Researcher: Our target is the regulator of nucleoside diphosphate kinase from Rubripirellula obstinata, possibly just one domain of it. The binder is an antibody Fv, with one heavy and one light variable domain. What stands out on the target is a loop leucine that several binder side chains share. Here are the sequences.

Target: MLPDIITMNSTIELIDLDRDESETLTLVYPDEASSAEGKLSILSPLGSELLGRRVGESVTLHLLQRETRKRVQKVAFQPERVGAFNL

Starting design: VH: EVQLVESGGGVVQPGGSLRLSCVASGFTSGFGLMNWVRQAPGKGLEWVAFVTKFNILKYYAESVRGRFTISRDDSKNTVFLQMDSLRPEDTAIYYCAKAYYEDEPGSKIYVFDHWGQGTLVTVSS VL: QSALTQPASVSGSPGQSITISCTGTSSDVGNLDYVSWYRQHPGEAPKAIIFDVSKRLSGISNRFSGSKFGNTASLTISGLQAEDEADYYCAALAKDFRGLFGGGTKVTVL

Folding the sequences together gives this model.
Amino acid sequence: MLPDIITMNSTIELIDLDRDESETLTLVYPDEASSAEGKLSILSPLGSELLGRRVGESVTLHLLQRETRKRVQKVAFQPERVGAFNL
Amino acid sequence: EVQLVESGGGVVQPGGSLRLSCVASGFTSGFGLMNWVRQAPGKGLEWVAFVTKFNILKYYAESVRGRFTISRDDSKNTVFLQMDSLRPEDTAIYYCAKAYYEDEPGSKIYVFDHWGQGTLVTVSS
Amino acid sequence: QSALTQPASVSGSPGQSITISCTGTSSDVGNLDYVSWYRQHPGEAPKAIIFDVSKRLSGISNRFSGSKFGNTASLTISGLQAEDEADYYCAALAKDFRGLFGGGTKVTVL
Repeated sequence: MLPDIITMNSTIELIDLDRDESETLTLVYPDEASSAEGKLSILSPLGSELLGRRVGESVTLHLLQRETRKRVQKVAFQPERVGAFNL
Repeated sequence: EVQLVESGGGVVQPGGSLRLSCVASGFTSGFGLMNWVRQAPGKGLEWVAFVTKFNILKYYAESVRGRFTISRDDSKNTVFLQMDSLRPEDTAIYYCAKAYYEDEPGSKIYVFDHWGQGTLVTVSS
Repeated sequence: QSALTQPASVSGSPGQSITISCTGTSSDVGNLDYVSWYRQHPGEAPKAIIFDVSKRLSGISNRFSGSKFGNTASLTISGLQAEDEADYYCAALAKDFRGLFGGGTKVTVL
């Protein structure tokens, strides 16, 4: 099954609809989070909102003092991380 | 505008059970981190539990671990607290609260930015 | 008891400045990160006033300021007013992501 739905350990390409900037992030559990490595915690507003979304969907993020909009452009899984969950 | 409304409080005997509900409204996107925070009469705030979207992660205060269960139904924008084996020291106002979390360079945020009005739970003979 | 220690009470006269301390007292707190402050008037739910140590939420007077030095965070209220009489709580996040509150400080305006 082609994974077009975001789940834990998905690697996601996003576009910021307000700034025309793209970024690639991996959705992870809190203890694995790393901004420098593009590992986004499920606790974050973006991580929480992305879970369960599909390619082509747009999300509006209600950050503490601002809003921003993102579109999901591509979803993939990390093969090494999928193997770790099969333990 | 975000609003949180708790219900399900009441009077119960020790060893009894109650289920609290918190209905959230005014969100234009999904829920963030949903929490229960309690306050015993004349006492301070005590964090009780939180839950993430889709019930992926649940965390509990040691004082309630094994007796309380937090959960959420994202399709109904509702958070629950199932309280079993209640004790007199569980007597408190129970608040539903939304937390905002951010951990970026120069920004370490964990704040309860929205609170309900609370529901009273009294555990007494 | 509480992993975050606050004085039980602080008082001041109108127009004065007061400071409320919040000290991390266990290894579970770590570097006292994710600091936030809450004000609670009698009979009301708490309201967030400060987050990320020193940042004010929208609508909060600049009379409220926050800081941190070592393992102690501080809330300072300048130009003390009658409506500042309330209970104040600090909060932080434990290393294992559990929420932590201080014991609370009753502020009295004389």

Numbers simply count along each chain as shown, not by an antibody scheme. The leucine is target L43. What surrounds it?

Modeller: In the starting model, heavy L33, F50 and Y101 and light F97 all rest against target L43. To one side, heavy Y100 covers target P45, L63 and L64, while heavy I109 and V111 also touch L64. To the other, heavy F54 and I56 meet target L51, and heavy K53 hydrogen-bonds to the backbone of target S48 and L51. So the site is largely greasy, with exposed backbone alongside. Structures and outcomes here are all computed estimates; nobody has measured binding.

Researcher: The starting design is the first template. Trial one is G to S at position 32 of heavy, in CDR-H1. Glycine has no steady contact with the target there. What does serine do?

Modeller: It is predicted to be tolerated, with no real change in rank, so the template stays. Serine only grazes target L43 and S48. The hydrogen bond from heavy K53 to the S48 backbone and the V111 contact with target L64 both drop out of the model. A small polar side chain probably adds too little here to matter.

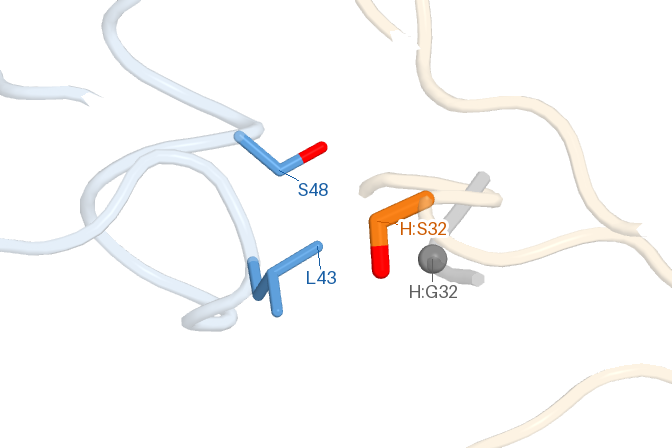
Heavy G32S, with the old side chain in gray, the new one in orange and target residues L43 and S48 in blue. In every panel, a dashed line is a polar contact in that particular model; the text follows the consensus of the predictions, so the two can differ.

Researcher: Trial two pairs two heavy replacements: L to Y at position 33 in CDR-H1, where leucine sits against target L43, and P to V at position 105 in CDR-H3, where proline lies at the fringe near target S35.

Modeller: The pair is disfavored by the calculation, and the template is kept. Neither new side chain is placed reliably, so there are no new contacts to read. Tyrosine is bulkier and more polar than leucine, which may suit the spot beside L43 poorly, but the trial can't separate the two replacements.

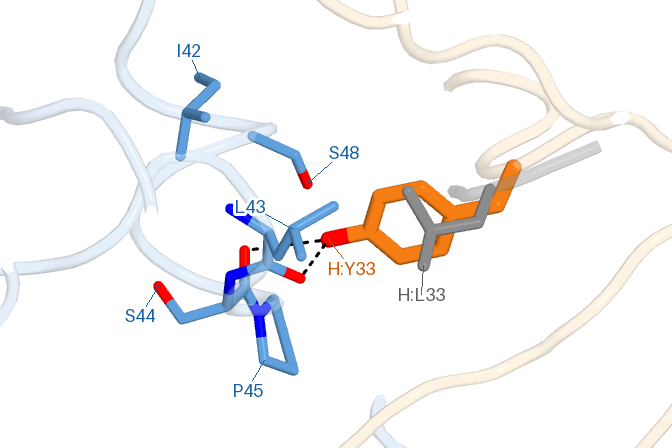
Heavy L33Y, shown with target residues I42, L43, S44, P45 and S48.

Researcher: Trial three is also a heavy pair: F to P at position 31 in CDR-H1, which grazes target S48, and V to I at position 111 in CDR-H3, which touches target L64.

Modeller: By the model, this version is about as likely to bind as the template, which therefore stands. Proline 31 has no steady contact, and isoleucine 111 loses the one valine had with L64. Heavy K53 loses its bond to the S48 backbone and D113 its contact with L64, while F54 gains target G52. The contacts don't say why the total holds level; perhaps these edge contacts carry little weight.

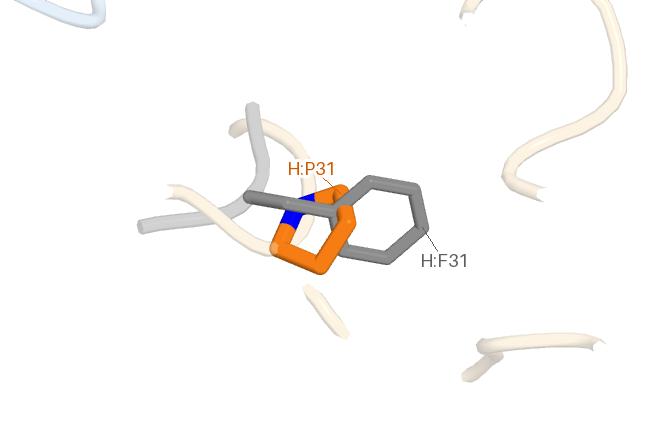
Heavy F31P, with no target residue close enough to be drawn.

Researcher: Trial four is Y to A at position 101 of heavy, in CDR-H3. That tyrosine lies against target L43.

Modeller: The replacement ranks far lower, and the template doesn't change. Alanine isn't given a trustworthy position. The likely reason is size: alanine is too small to replace the broad ring that covers target L43.

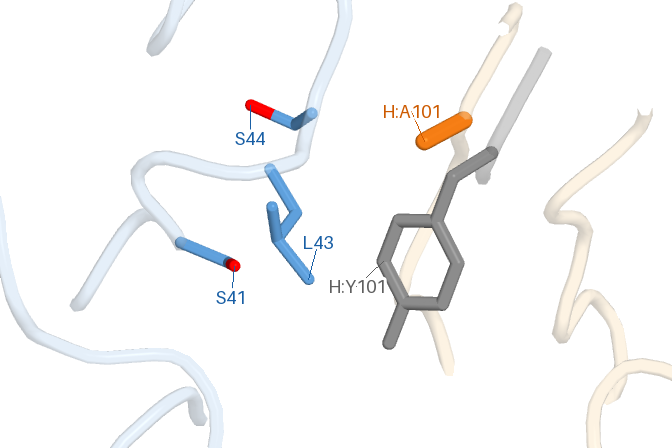
Heavy Y101A, shown with target residues S41, L43 and S44.

Researcher: Trial five stays in CDR-H3: I to K at position 109 of heavy. Isoleucine touches target L64.

Modeller: No meaningful change is predicted, so the template remains. Lysine merely skims L64, and heavy V111 loses its contact with the same leucine, as K53 does its bond to the S48 backbone. Swapping a greasy side chain for a charged one seems affordable here, which suggests that position 109 sits at the margin of the interface.

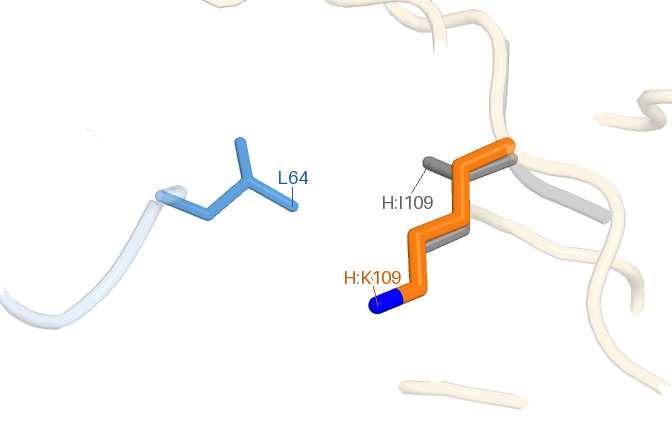
Heavy I109K, shown with target residue L64.

Researcher: Trial six returns to position 101 of heavy, now Y to R. Arginine is long, but charged rather than aromatic.

Modeller: The calculation rates it as severely damaging, and the template is unchanged. As with alanine, the model can't settle the new side chain. Arginine has length, so bulk alone doesn't seem to be enough; a charged group is probably a poor partner for target L43.

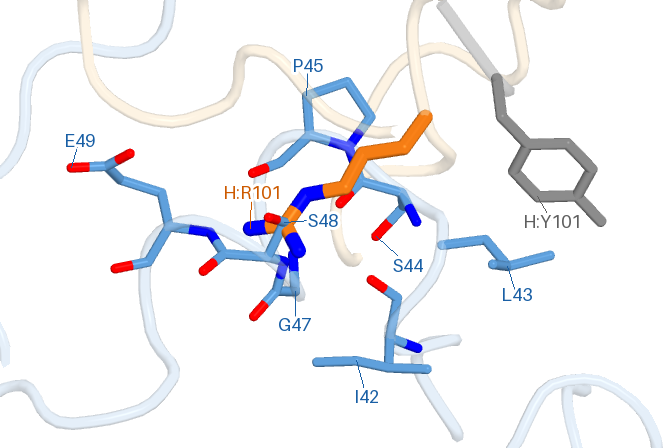
Heavy Y101R laid onto the earlier design's pose, with target residues I42, L43, S44, P45, G47, S48 and E49.

Researcher: Trial seven changes both chains: F to L at position 54 of heavy, in CDR-H2 against target L51, and L to T at position 57 of light, in CDR-L2 near target Q65.

Modeller: Together they rank level with the template, which is retained. Heavy leucine 54 still rests on target L51, while light threonine 57 has no steady contact. Heavy V111 and D113 lose their contacts with target L64. Leucine is smaller than phenylalanine but still hydrophobic, which may be why the L51 contact survives.

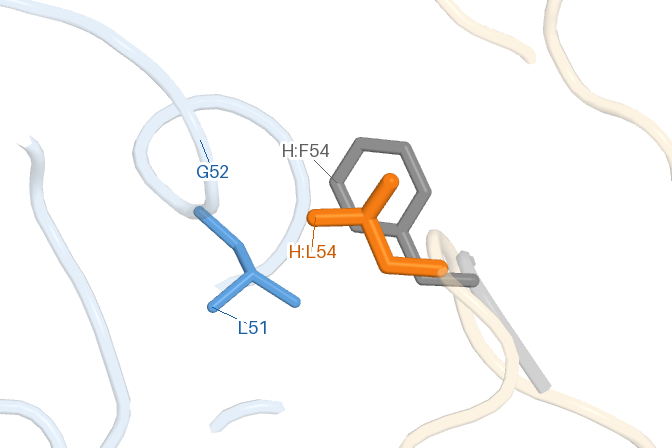
Heavy F54L, shown with target residues L51 and G52.

Researcher: Trial eight is V to L at position 111 of heavy, the CDR-H3 residue facing target L64.

Modeller: This one is favored by the calculation and becomes the new template. Leucine keeps the contact with L64, though heavy D113 gives up its own. A slightly larger hydrophobic side chain may simply cover the target leucine better.

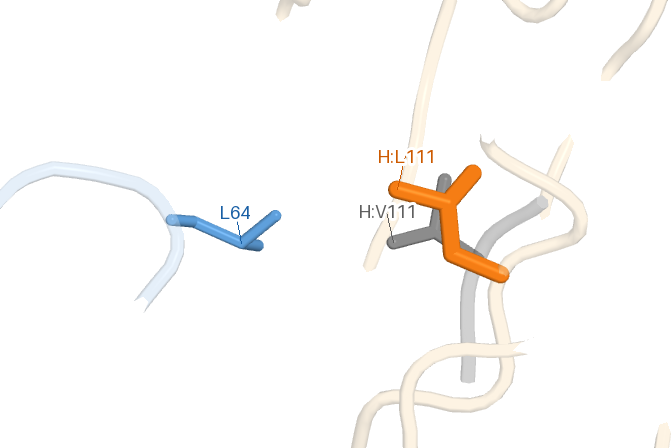
Heavy V111L, shown with target residue L64.

Researcher: With L111 in the template, trial nine is Y to K at position 100 of heavy. This CDR-H3 tyrosine covers target P45, L63 and L64.

Modeller: The modelled interaction becomes much weaker, and the template stays as it is. Lysine has no dependable placement. It lacks an aromatic ring and brings a charge to a hydrophobic patch, a plausible reason for so large a drop.

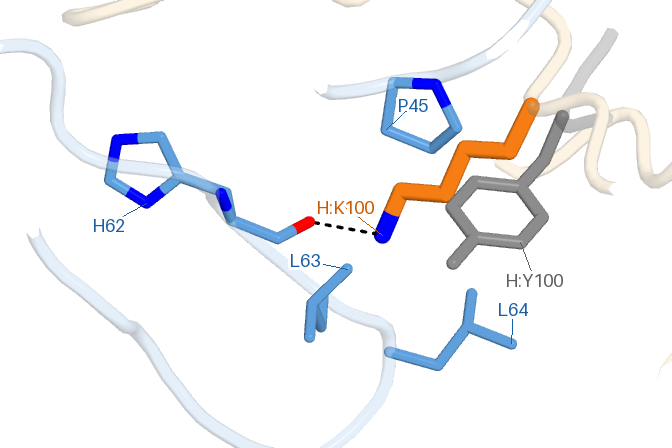
Heavy Y100K, shown with target residues P45, H62, L63 and L64.

Researcher: Trial ten is L to Q at position 111 of heavy, similar in length but polar.

Modeller: Glutamine is less likely to bind, by the model, so leucine stays in the template. The new side chain has no steady contact with target L64, and heavy I109 lets go of that residue too. Heavy K53 also loses its bond to the S48 backbone. A polar side chain next to a leucine is the probable weakness.

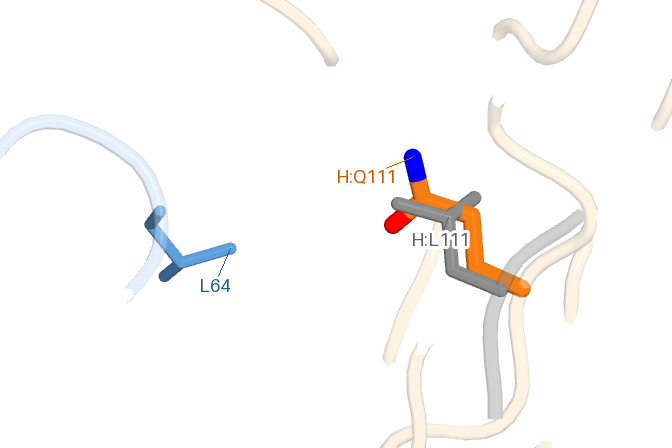
Heavy L111Q, shown with target residue L64.

Researcher: Trial eleven again touches both chains: K to R at position 53 of heavy, in CDR-H2, where lysine hydrogen-bonds to the S48 backbone, and F to I at position 51 of light, a framework residue resting on target L64.

Modeller: The pair is predicted to be advantageous, and both replacements enter the template. Heavy arginine 53 now bonds to the backbone of target S48 and E49, and heavy Y101 gains target S44. Light isoleucine 51 only brushes L64, and heavy I109 and L111 no longer hold it. Arginine can form more hydrogen bonds than lysine, which may help, but the gain belongs to the pair.

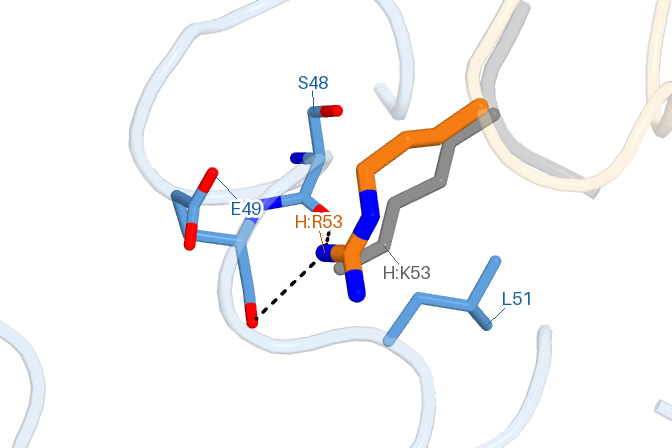
Heavy K53R, shown with target residues S48, E49 and L51.

Researcher: Trial twelve is F to M at position 54 of heavy. In this template the phenylalanine touches target L51 and L87.

Modeller: It ranks lower, so phenylalanine remains. Methionine keeps L51 but trades L87 for G52. Heavy R53 loses its backbone bonds to target S48 and E49, while heavy S29, F31 and G32 gain hydrogen bonds. The contacts don't fully explain the drop. Losing the ring isn't a sufficient answer, since leucine was tolerated here, though in an earlier template and alongside a light-chain change.

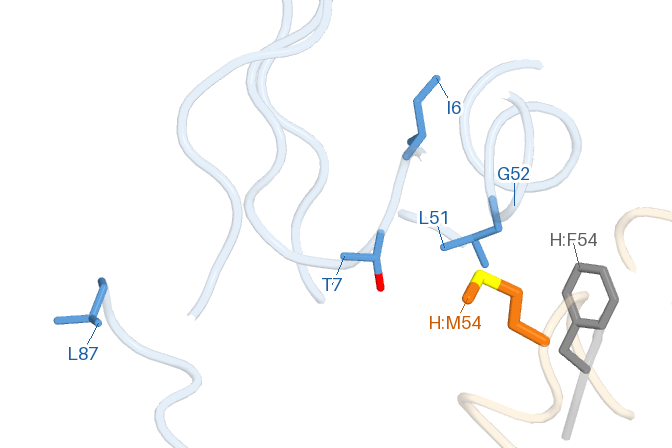
Heavy F54M, shown with target residues I6, T7, L51, G52 and L87.

Researcher: Trial thirteen is S to G at position 58 of light. This CDR-L2 serine just grazes target Q65.

Modeller: The ranking barely moves, and the template carries on unchanged. Glycine has no side chain to reach Q65, and that slight contact probably contributes little.

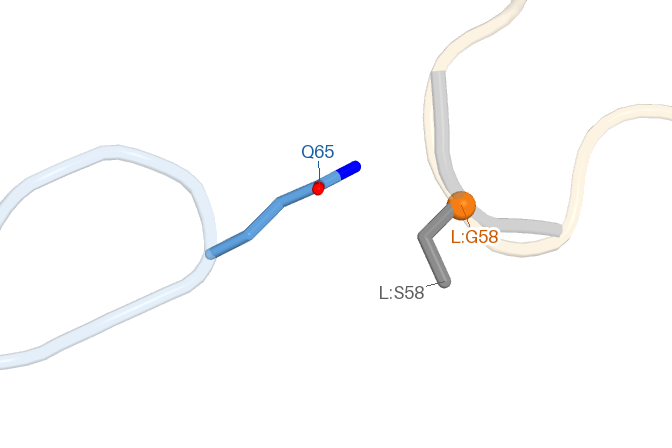
Light S58G, shown with target residue Q65.

Researcher: Trial fourteen is R to H at position 53 of heavy, where arginine bonds to the backbone of target S48 and E49.

Modeller: Histidine is strongly disfavored by the calculation, and arginine stays. The shorter ring rests on S48 without either hydrogen bond, and heavy Y101 loses target S44. New bonds from heavy S29 and F31 don't make up for it. Reduced reach is a reasonable explanation.

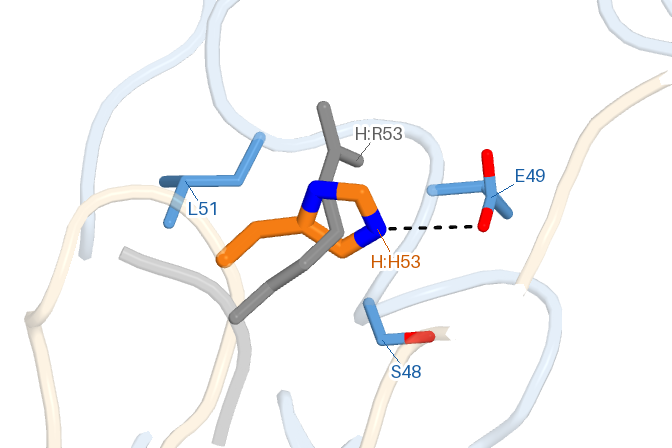
Heavy R53H, shown with target residues S48, E49 and L51.

Researcher: Trial fifteen pairs L to W at position 33 of heavy, in CDR-H1 against target L43, with F to R at position 97 of light, in CDR-L3 against target P30 and L43.

Modeller: The pair is far less likely to bind, by the model, and isn't carried forward. Heavy tryptophan 33 keeps L43 and even bonds to its backbone, and heavy I56 and L57 gain contacts. Light arginine 97 keeps L43 but loses P30. Putting a charge in place of an aromatic ring may hurt, yet the trial can't assign the loss to either replacement.

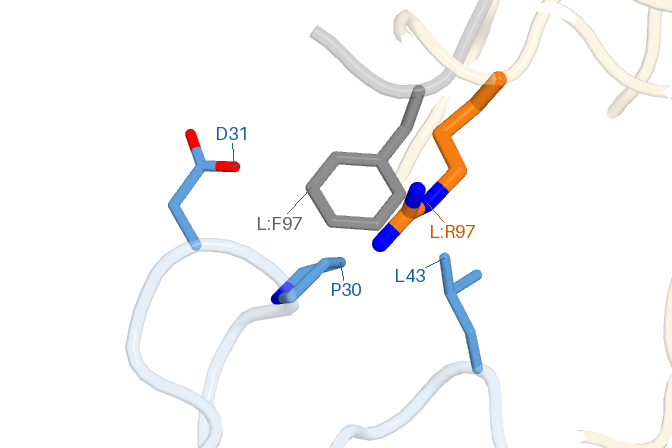
Light F97R, shown with target residues P30, D31 and L43.

Researcher: Trial sixteen is T to H at position 52 of heavy, a CDR-H2 threonine that skims target L43.

Modeller: Here the modelled interaction gets stronger, and histidine joins the template. Its side chain bonds to the backbone of target I42 and rests on I42 and S48. Heavy T28 loses its packing on target H62, and R53 its bond to the E49 backbone. Histidine's larger, polar ring probably offers both surface and hydrogen bonding where threonine offers little.

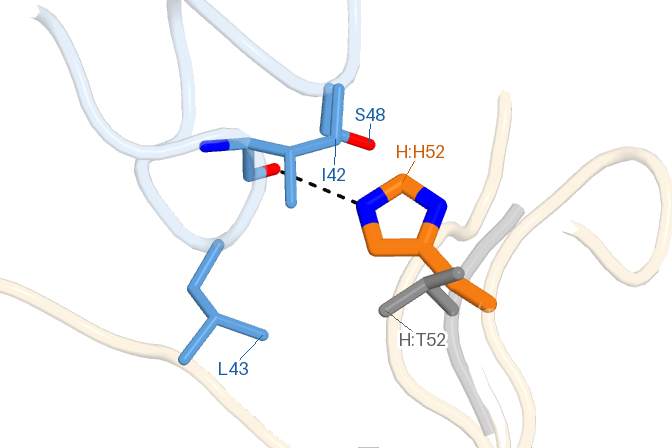
Heavy T52H, shown with target residues I42, L43 and S48.

Researcher: Trial seventeen repeats Y to K at position 100 of heavy, now with H52, R53 and L111 in the template.

Modeller: It is again predicted to be highly damaging, and tyrosine stays. This time lysine is placed, but it touches only target L64, without P45 or L63. Heavy L33 loses L43 and T28 its bond to H62, despite new contacts from heavy F54, L57 and E102. The missing aromatic surface again seems the simplest reason.

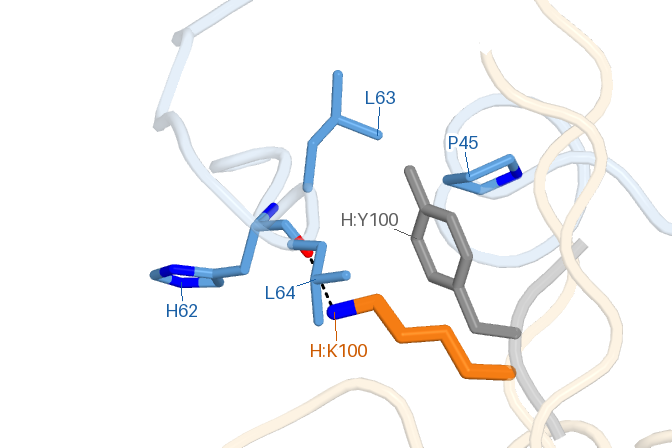
Heavy Y100K in the later template, shown with target residues P45, H62, L63 and L64.

Researcher: Which design stands at the end?

Modeller: The template from trial sixteen. It carries heavy H52, R53 and L111 and light I51, and it ranks far higher than the starting design, with a moderately confident predicted interface.

Final design: VH: EVQLVESGGGVVQPGGSLRLSCVASGFTSGFGLMNWVRQAPGKGLEWVAFVHRFNILKYYAESVRGRFTISRDDSKNTVFLQMDSLRPEDTAIYYCAKAYYEDEPGSKIYLFDHWGQGTLVTVSS VL: QSALTQPASVSGSPGQSITISCTGTSSDVGNLDYVSWYRQHPGEAPKAIIIDVSKRLSGISNRFSGSKFGNTASLTISGLQAEDEADYYCAALAKDFRGLFGGGTKVTVL

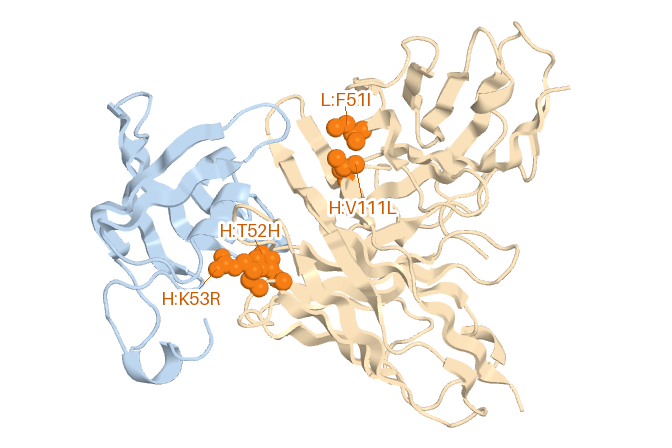
The whole final complex, with the target in pale blue, the binder in pale orange and the side chains that differ from the start as orange spheres.

Researcher: What does this target want from a binder?

Modeller: The predictions favor aromatic cover at the center. Heavy Y100 should stay over target P45, L63 and L64, and Y101 over L43 and S44; lysine at 100, and alanine or arginine at 101, all rank far lower. Beside them, heavy 53 favors a long, positively charged side chain that reaches target backbone. Arginine is the better-supported choice, though its gain over lysine came with a light-chain change, and histidine is strongly disfavored. At heavy 52, histidine is preferred to threonine.

Heavy 111 favors a hydrophobic side chain, leucine above valine, and not glutamine. L111 isn't among the final model's main contacts, so its benefit is only partly explained. Heavy 54 should stay hydrophobic, but not every such residue is equal: methionine ranks lower.

Leave heavy L33 and light F97 alone unless each is tested separately, because their replacements were only tried in pairs. Heavy 32 and 109 and light 58 look forgiving, so they offer freedom more than predicted affinity. Above all, avoid putting charge or too small a side chain where the tyrosines meet the target's greasy surface.